Fitting a nanobody to a patch of helix, strand and loop

How does a binder grip a surface that mixes oily groups with charges of both signs? It has to cover the nonpolar parts without stranding a charge away from water. That problem faces this nanobody, whose target is a pyridoxamine 5'-phosphate oxidase-related FMN-binding protein from Actinomycetes. All structures and binding effects here are computed, not measured, and may be mistaken.

Target: MTEGERDRQLQVLDVDECYRLLATEQIGRLGVNAEHYPLIFPVNFALDGTTIVIRTDTGTKLSAADHANVTFEVDQIDRGTRAGWSVLVRGLAEEVTAEHRAELVERTRASGVEPWAPGEHGHWMRLIPQQISGRRIVPGRLPPAFEPAAYP

Starting nanobody: QVQLVESGGGLVQAGGSLRLSCAASRRLSSLNSVAWFRQAPGKEREFVAKILIELGYPTYGDSVKGRFTISRDNAEYLVYLQMDSLKPEDTAVYYCAAAKGGAFGPSPEEYDYWGQGTQVTVSS

In silico complex, binder last:
């Protein structure tokens, strides 16, 4: 081990690590193009394999995401160490409704997404991944700072 | 249940190539990942390669990186392992394995279904 690596390090995460990190969280941020802006919404999610299942109750988010290319981001920042990670997924989102095949509807709903906020719980989306990437900042010696380059 | 059947093993000279096939009894889209493991006599199973089915994303063990290529077919029932620049150290029984969920690492314990194996022998 080299002692010359005293500064905070930026690690590029491989795909497996990105998915392992996603599996530890239940809330992410869905990015959509709507109303002439790139809008970002917090959403409850779970993984079904590499597919992201999202449960939502908003009309704007749902209509903008259905059959659209979207982004999905999850991060975790530890304030004490000023280190953390972020994972970004790019893919195609589709709502799953009763008109879809029964098997798809069942596995989507069985993914275990639990809404945390009170409200409507009637809409399910699947994000089919096309690209996934992630970064991690590991703790440095002293005093570590959160670098903007930790985000793509 | 998913059944996996390997084929394409055999005897080959060092420096040669082989292509292994793994036939799945169900569409690959019902699986999260398919992997190849190998086991030489007296050794533990070693991770060789895997492919995340939806992404088509391959991962390789260090000892085969650059020499082996994992891929899937367009019919979505077959996974291939192209093995080039073979060495005597590659001699082993090669197993196909699959997982419906998880399996984001090299651990054999993450895989739900296993084939019976195919022998690959590389002579010097």
């Amino acid at each position: 081990m080299t002692e010359g690596e005293r500064d905070r390090q930026l690690q590029v995460l491989d795909v497996d690590e990105c998915y392992r990190l996603l599996a530890t969280e239940q809330i992410g941020r869905l990015g959509v193009n709507a109303e002439h802006y790139p809008l970002i919404f917090p959403v409850n999610f779970a993984l079904d394999g590499t597919t992201i299942v999202i449960r939502t109750d908003t009309g704007t988010k749902l209509s903008a995401a259905d059959h659209a290319n979207v982004t999905f981001e999850v991060d975790q920042i530890d304030r004490g160490t000023r280190a953390g990670w972020s994972v970004l997924v790019r893919g195609l989102a589709e709502e799953v409704t009763a008109e879809h095949r029964a098997e798809l509807v069942e596995r989507t709903r069985a993914s275990g997404v639990e809404p945390w906020a009170p409200g409507e719980h009637g809409h399910w989306m699947r994000l089919i991944p096309q690209q996934i990437s992630g970064r991690r900042i590991v703790p440095g010696r002293l005093p570590p700072a959160f670098e903007p380059a930790a985000y793509p | 249940q998913v059944q996996l059947v390997e084929s394409g093993g055999g005897l080959v000279q060092a420096g040669g190539s082989l292509r292994l096939s793994c036939a799945a009894s169900r569409r690959l889209s019902s699986l999260n990942s398919v992997a190849w493991f190998r086991q030489a006599p007296g050794k533990e199973r070693e991770f060789v390669a895997k492919i995340l089915i939806e992404l088509g994303y391959p991962t390789y063990g260090d000892s085969v990186k650059g020499r082996f290529t994992i891929s899937r077919d367009n019919a979505e029932y077959l996974v291939y392992l192209q093995m080039d620049s073979l060495k005597p150290e590659d001699t082993a029984v090669y197993y196909c394995a699959a997982a419906k969920g998880g399996a984001f690492g090299p651990s054999p314990e993450e895989y739900d279904y296993w084939g019976q194996g195919t022998q690959v022998t590389v002579s010097s």

Numbering runs sequentially along each chain. In the binder's CDR1 loop, N32 rests on target G49 and hydrogen-bonds to the T50 backbone. In CDR2, K50 forms a salt bridge with target D16, while L52, E54, L55 and Y57 supply packing. In CDR3, F104 lies against the target helix carrying D16, Y19 and R20. Mutations always refer to the binder, and each mutant is built on and compared with the current lead, the best design so far.

Suppose the budget covers only mutants with better predicted binding. Does E54L+G101R qualify?

Result: It does, and becomes the current lead. In CDR2, E54 packed against target I128 and P129, whereas L54 only grazes T50 and T51. In CDR3, G101 had no steady contact, but R101 forms a salt bridge with target D48, despite nearing the positive R107. Binder S30 also gains a backbone hydrogen bond to R107. The charge pair may help, but neither mutation is tested alone.

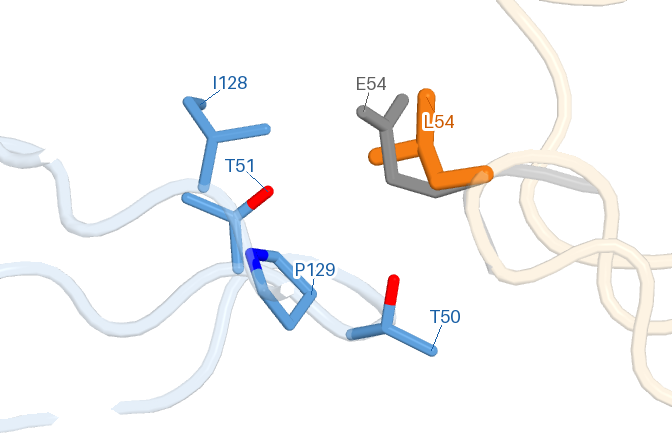
E54L near target T50, T51, I128 and P129, with the old side chain gray, the new one orange and target residues blue. Dashes in these pictures mark polar contacts in a single prediction; some don't hold up in repeat predictions, and the text doesn't count them.

Which way does predicted binding move with L52V?

Result: Sharply downward. L52 packs against T50 in a target loop, and the shorter valine leaves no reliable binding pose. Leucine's fit here appears hard to copy.

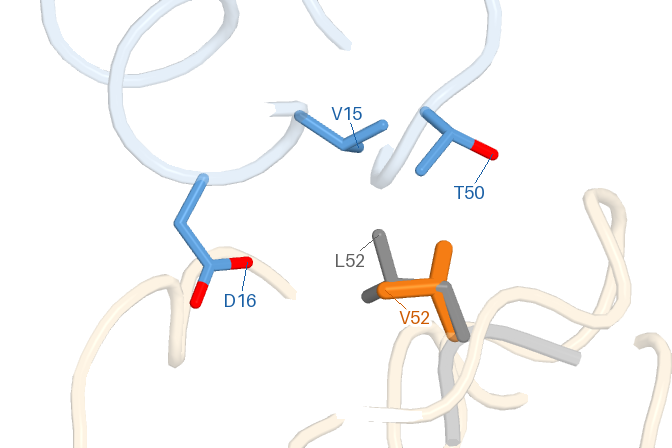
L52V beside target V15, D16 and T50.

Does Y57F improve on the current lead?

Result: No, predicted binding falls steeply. Y57 leans on the target's helical V15, and with phenylalanine the binder cannot be placed confidently. Only a hydroxyl is removed, so that nonpolar contact does not explain the loss.

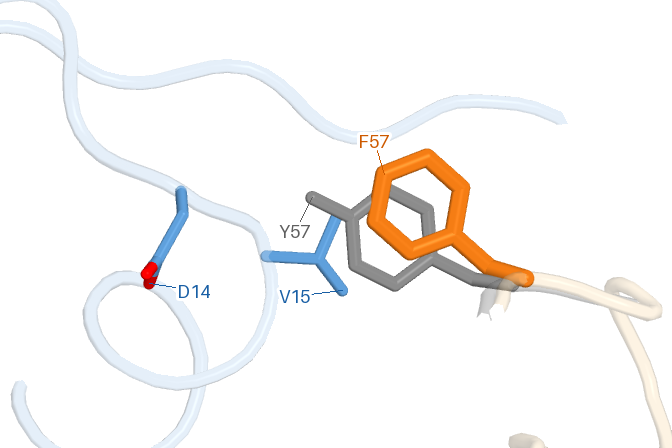
Y57F laid onto the earlier pose, near target D14 and V15.

Does S33A earn a place in the budget?

Result: Yes, predicted binding rises, and the current lead now includes A33. Neither serine nor alanine at this CDR1 position touches the target steadily, so any benefit is probably indirect, perhaps through loop shape.

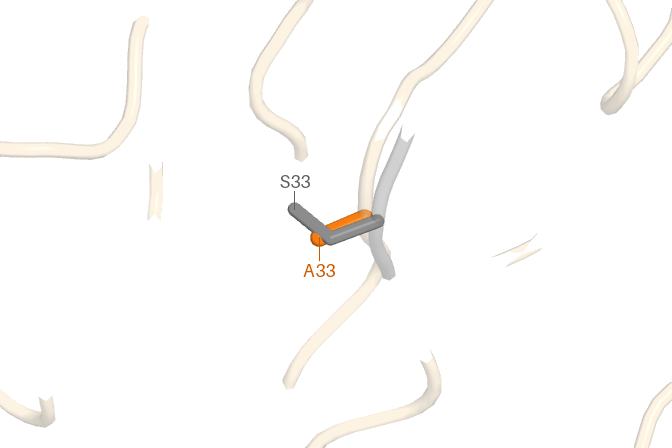
S33A, with no target residue close enough to draw.

Where does K100P take predicted binding?

Result: Nowhere; it stays about level, and the current lead keeps lysine. K100, in CDR3, has no lasting target contact, while P100 makes a backbone hydrogen bond to target R107. An added bond need not bring a net gain.

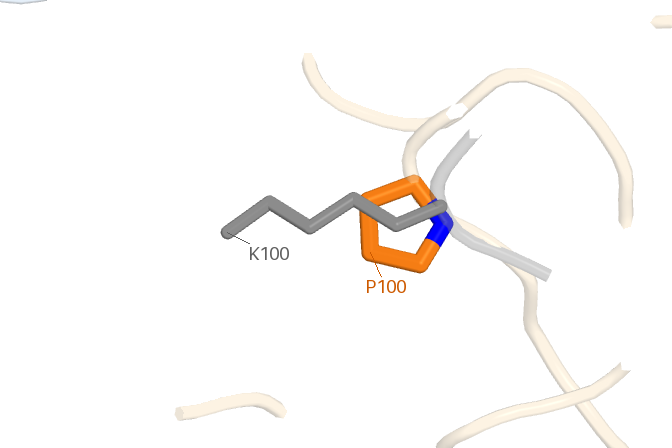
K100P, with no target residue within drawing range.

Is L52R expected to bind better than the current lead?

Result: No, far worse. Leucine's packing on target T50 gives way to an uncertain pose. A long, charged side chain may suit this packing role poorly.

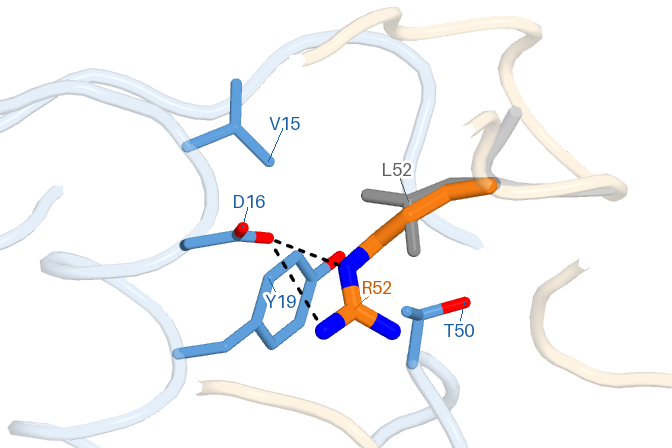
L52R among target V15, D16, Y19 and T50.

Is L52I+L55W worth keeping?

Result: It is not; predicted binding drops heavily. In the current lead, L52 touches target T50, and L55 nestles among Y19, T50, P129 and Q130. The mutant has no convincing pose. Isoleucine's different branching, tryptophan's bulk or both could be responsible.

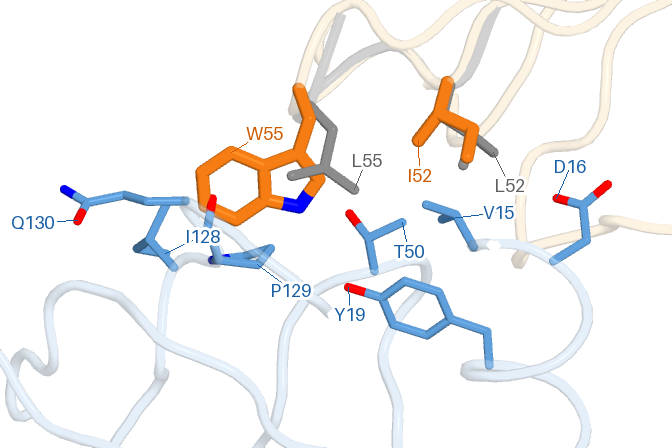
L52I+L55W laid onto the earlier pose, near target V15, D16, Y19, T50, I128, P129 and Q130.

In which direction does Y57V shift predicted binding?

Result: Downward. Valine still packs on target V15, as tyrosine did, so keeping the contact is not enough. Why it fares less badly than the more similar phenylalanine is unclear.

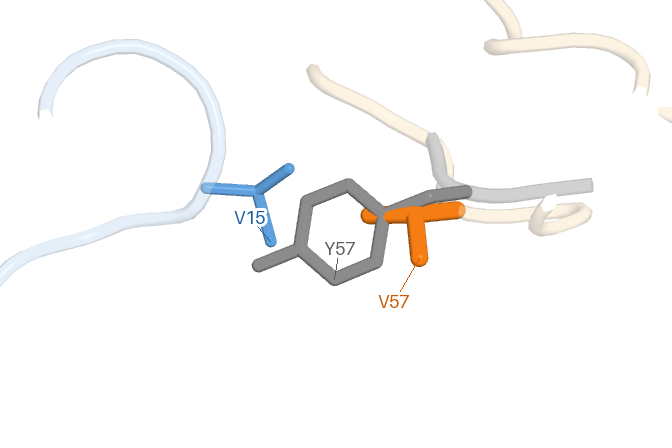
Y57V beside target V15.

Does L52A+T59R outdo the current lead?

Result: No, it is predicted to bind much more weakly, with no dependable pose. Alanine removes most of the side chain that met target T50. T59, in CDR2, only brushed target D16, and although arginine could in principle pair with that acid, no such bridge is established.

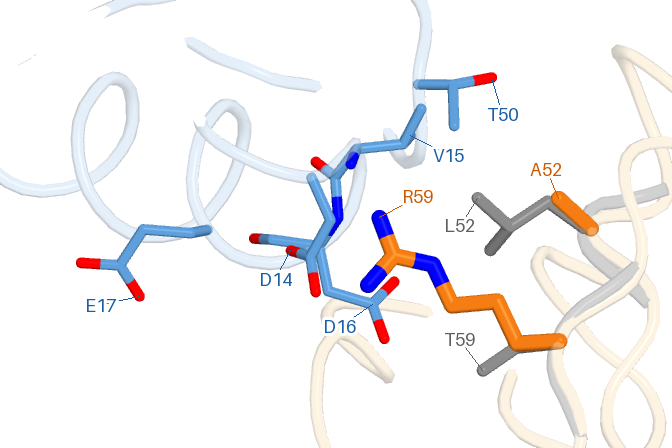
L52A+T59R laid onto the earlier pose, near target D14, V15, D16, E17 and T50.

Does L52S+L54K make the cut?

Result: No, predicted binding plunges. In the current lead these leucines rest on target T50 and I128, respectively, and their polar replacements yield no trustworthy pose. Lost nonpolar packing is a plausible cause, though the two effects cannot be separated.

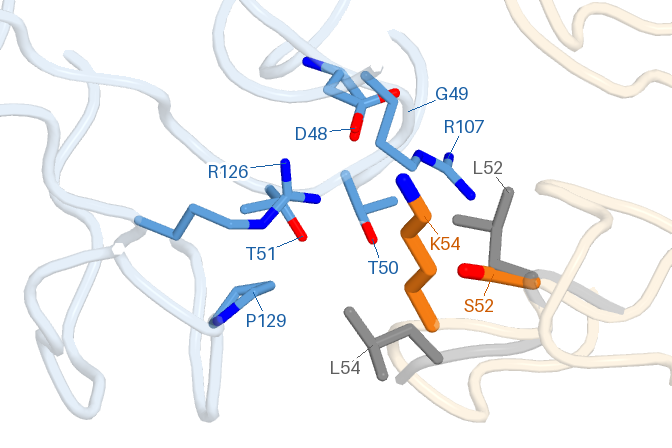
L52S+L54K laid onto the earlier pose, near target D48, G49, T50, T51, R107, R126 and P129.

What happens to predicted binding with F104Y?

Result: It declines. F104 packs on target D16, Y19 and T50 and makes a backbone hydrogen bond to R20. Tyrosine keeps the Y19 and R20 contacts, but trades D16 and T50 for L47 and G49, hydrogen-bonding to the G49 backbone. The new contacts apparently do not repay those lost.

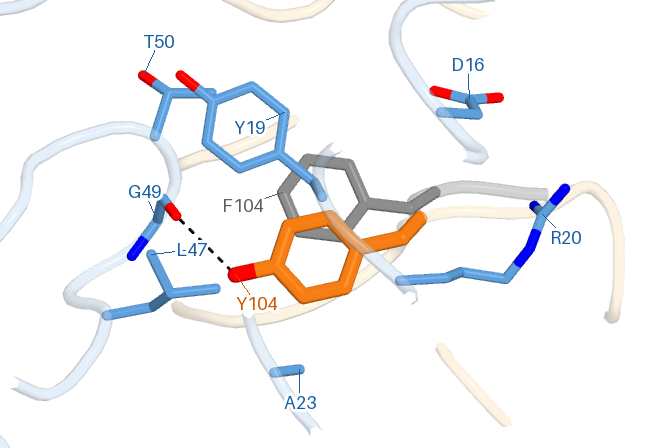
F104Y among target D16, Y19, R20, A23, L47, G49 and T50.

Does N32Y bring an improvement?

Result: No, the prediction is far poorer. Asparagine fits against target G49 and bonds to the T50 backbone, while tyrosine gives no credible pose. A ring may be awkward so close to the target's main chain.

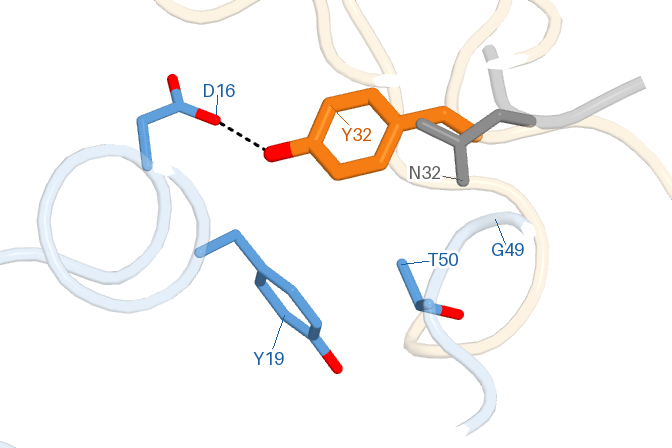
N32Y near target D16, Y19, G49 and T50.

Would the budget admit S30E+F104Y?

Result: No, predicted binding goes down. In CDR1, S30 by now only skims target R107, and E30 sits near E103, a like charge. Y104 again bonds to the G49 backbone and loses packing on D16 and T50. Since F104Y loses ground alone, repulsion from glutamate need not be the cause.

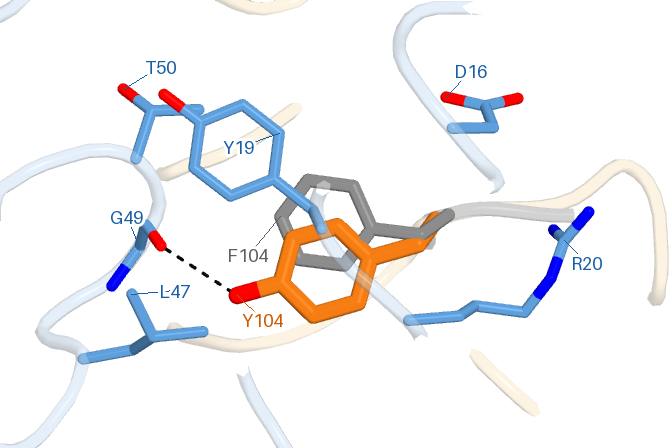
F104Y in the double mutant, near target D16, Y19, R20, L47, G49 and T50.

Does predicted binding rise, fall or hold with N32V?

Result: It falls. Valine still touches target G49, but its side chain cannot hydrogen-bond to the T50 backbone. Binder L55 also loses T50, and R101 loses its bridge to D48, suggesting that asparagine helps seat the wider interface.

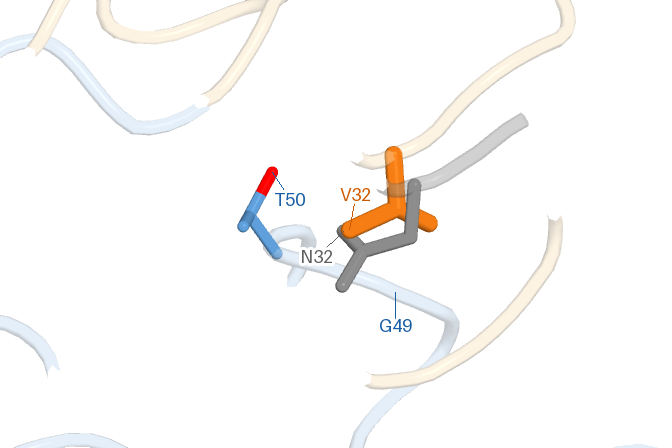
N32V beside target G49 and T50.

Does F104M beat the current lead?

Result: No, predicted binding is much weaker, and the pose becomes doubtful. Methionine is nonpolar too, but its flexible chain may not replace the flat ring lying against target D16, Y19 and T50.

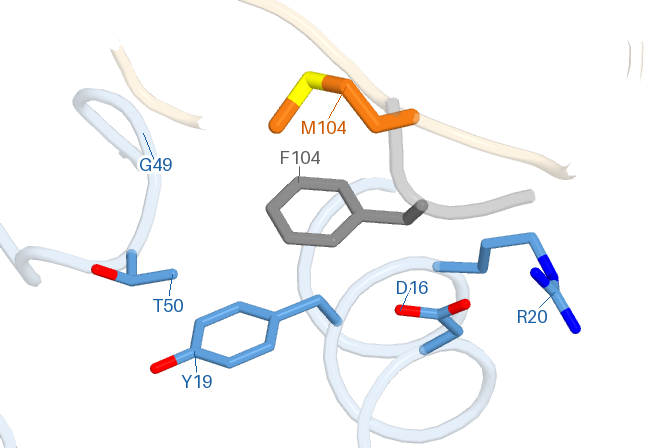
F104M laid onto the earlier pose, near target D16, Y19, R20, G49 and T50.

Does N32H qualify?

Result: It does not; predicted binding drops sharply. No assured pose replaces asparagine's hold on target G49 and T50. Histidine can donate a hydrogen bond, so its ring shape may be the obstacle.

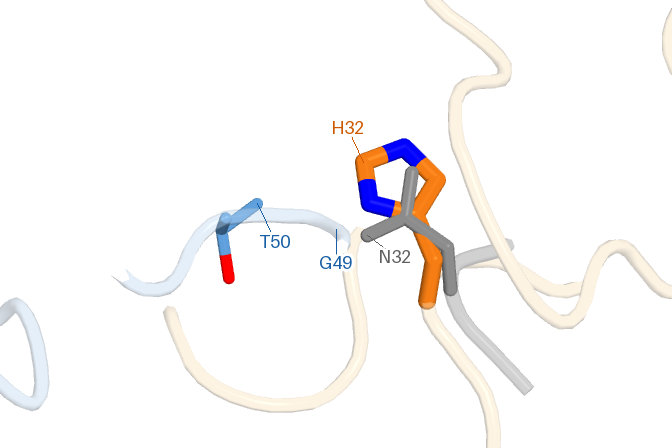
N32H beside target G49 and T50.

Which way does N32E+L52Y send predicted binding?

Result: Downward, although a pose survives. E32 keeps asparagine's contacts and adds a hydrogen bond to target T50 and a salt bridge to R107. Y52 keeps T50, reaches V15 and hydrogen-bonds to and packs on D16. However, binder L55 loses T50, and F104 loses D16 and T50. Position 52 can evidently hold a larger residue in this pairing, but the new contacts seem to displace useful ones.

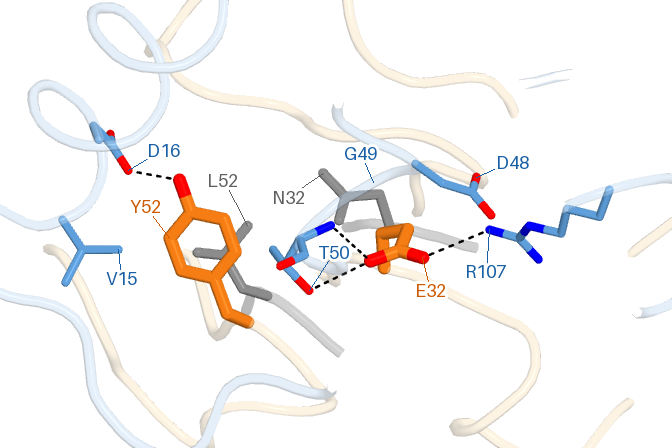
N32E+L52Y among target V15, D16, D48, G49, T50 and R107.

Is G105S an advance on the current lead?

Result: Yes, predicted binding improves, and this mutant takes over. Glycine and serine at this CDR3 position both just graze target D16 and R20, so the contacts offer no explanation. Serine might stiffen the loop beside F104.

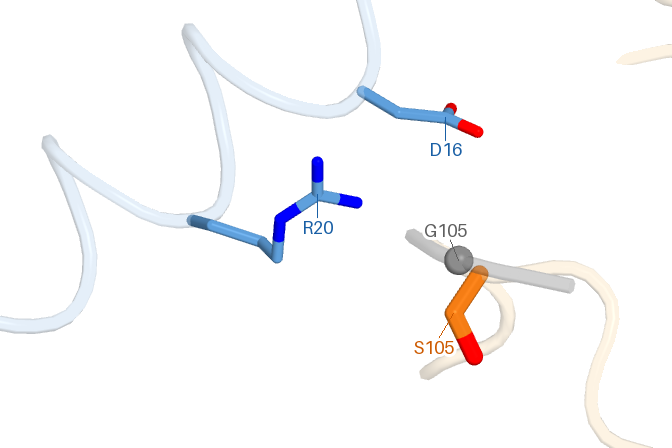
G105S near target D16 and R20.

The best design overall carries S33A+E54L+G101R+G105S. It is predicted to bind far better than the starting nanobody, with moderate confidence in the modelled interface.

Final nanobody: QVQLVESGGGLVQAGGSLRLSCAASRRLSSLNAVAWFRQAPGKEREFVAKILILLGYPTYGDSVKGRFTISRDNAEYLVYLQMDSLKPEDTAVYYCAAAKRGAFSPSPEEYDYWGQGTQVTVSS

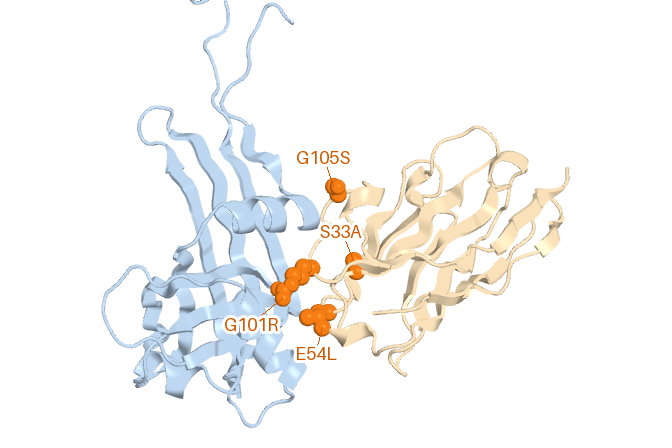
The final complex, with the target pale blue, the binder pale orange and the changed side chains as orange spheres.

What does this target want, then? The predictions favor close packing around its Y19 and T50: leucine at binder position 52, phenylalanine at 104 and leucine at 55, though the last is changed only in a pair. They favor tyrosine at 57 against target V15, and a small amide, N32, against the G49 and T50 loop. Positive side chains meet the target's acids, with binder K50, never varied, at D16 and R101, introduced alongside L54, at D48. Alanine at 33 and serine at 105 help without adding contacts.

The predictions argue against replacing L52, Y57 or F104, even with close chemical relatives, against rings at position 32, and against buying new polar bonds at the cost of the packing on target T50.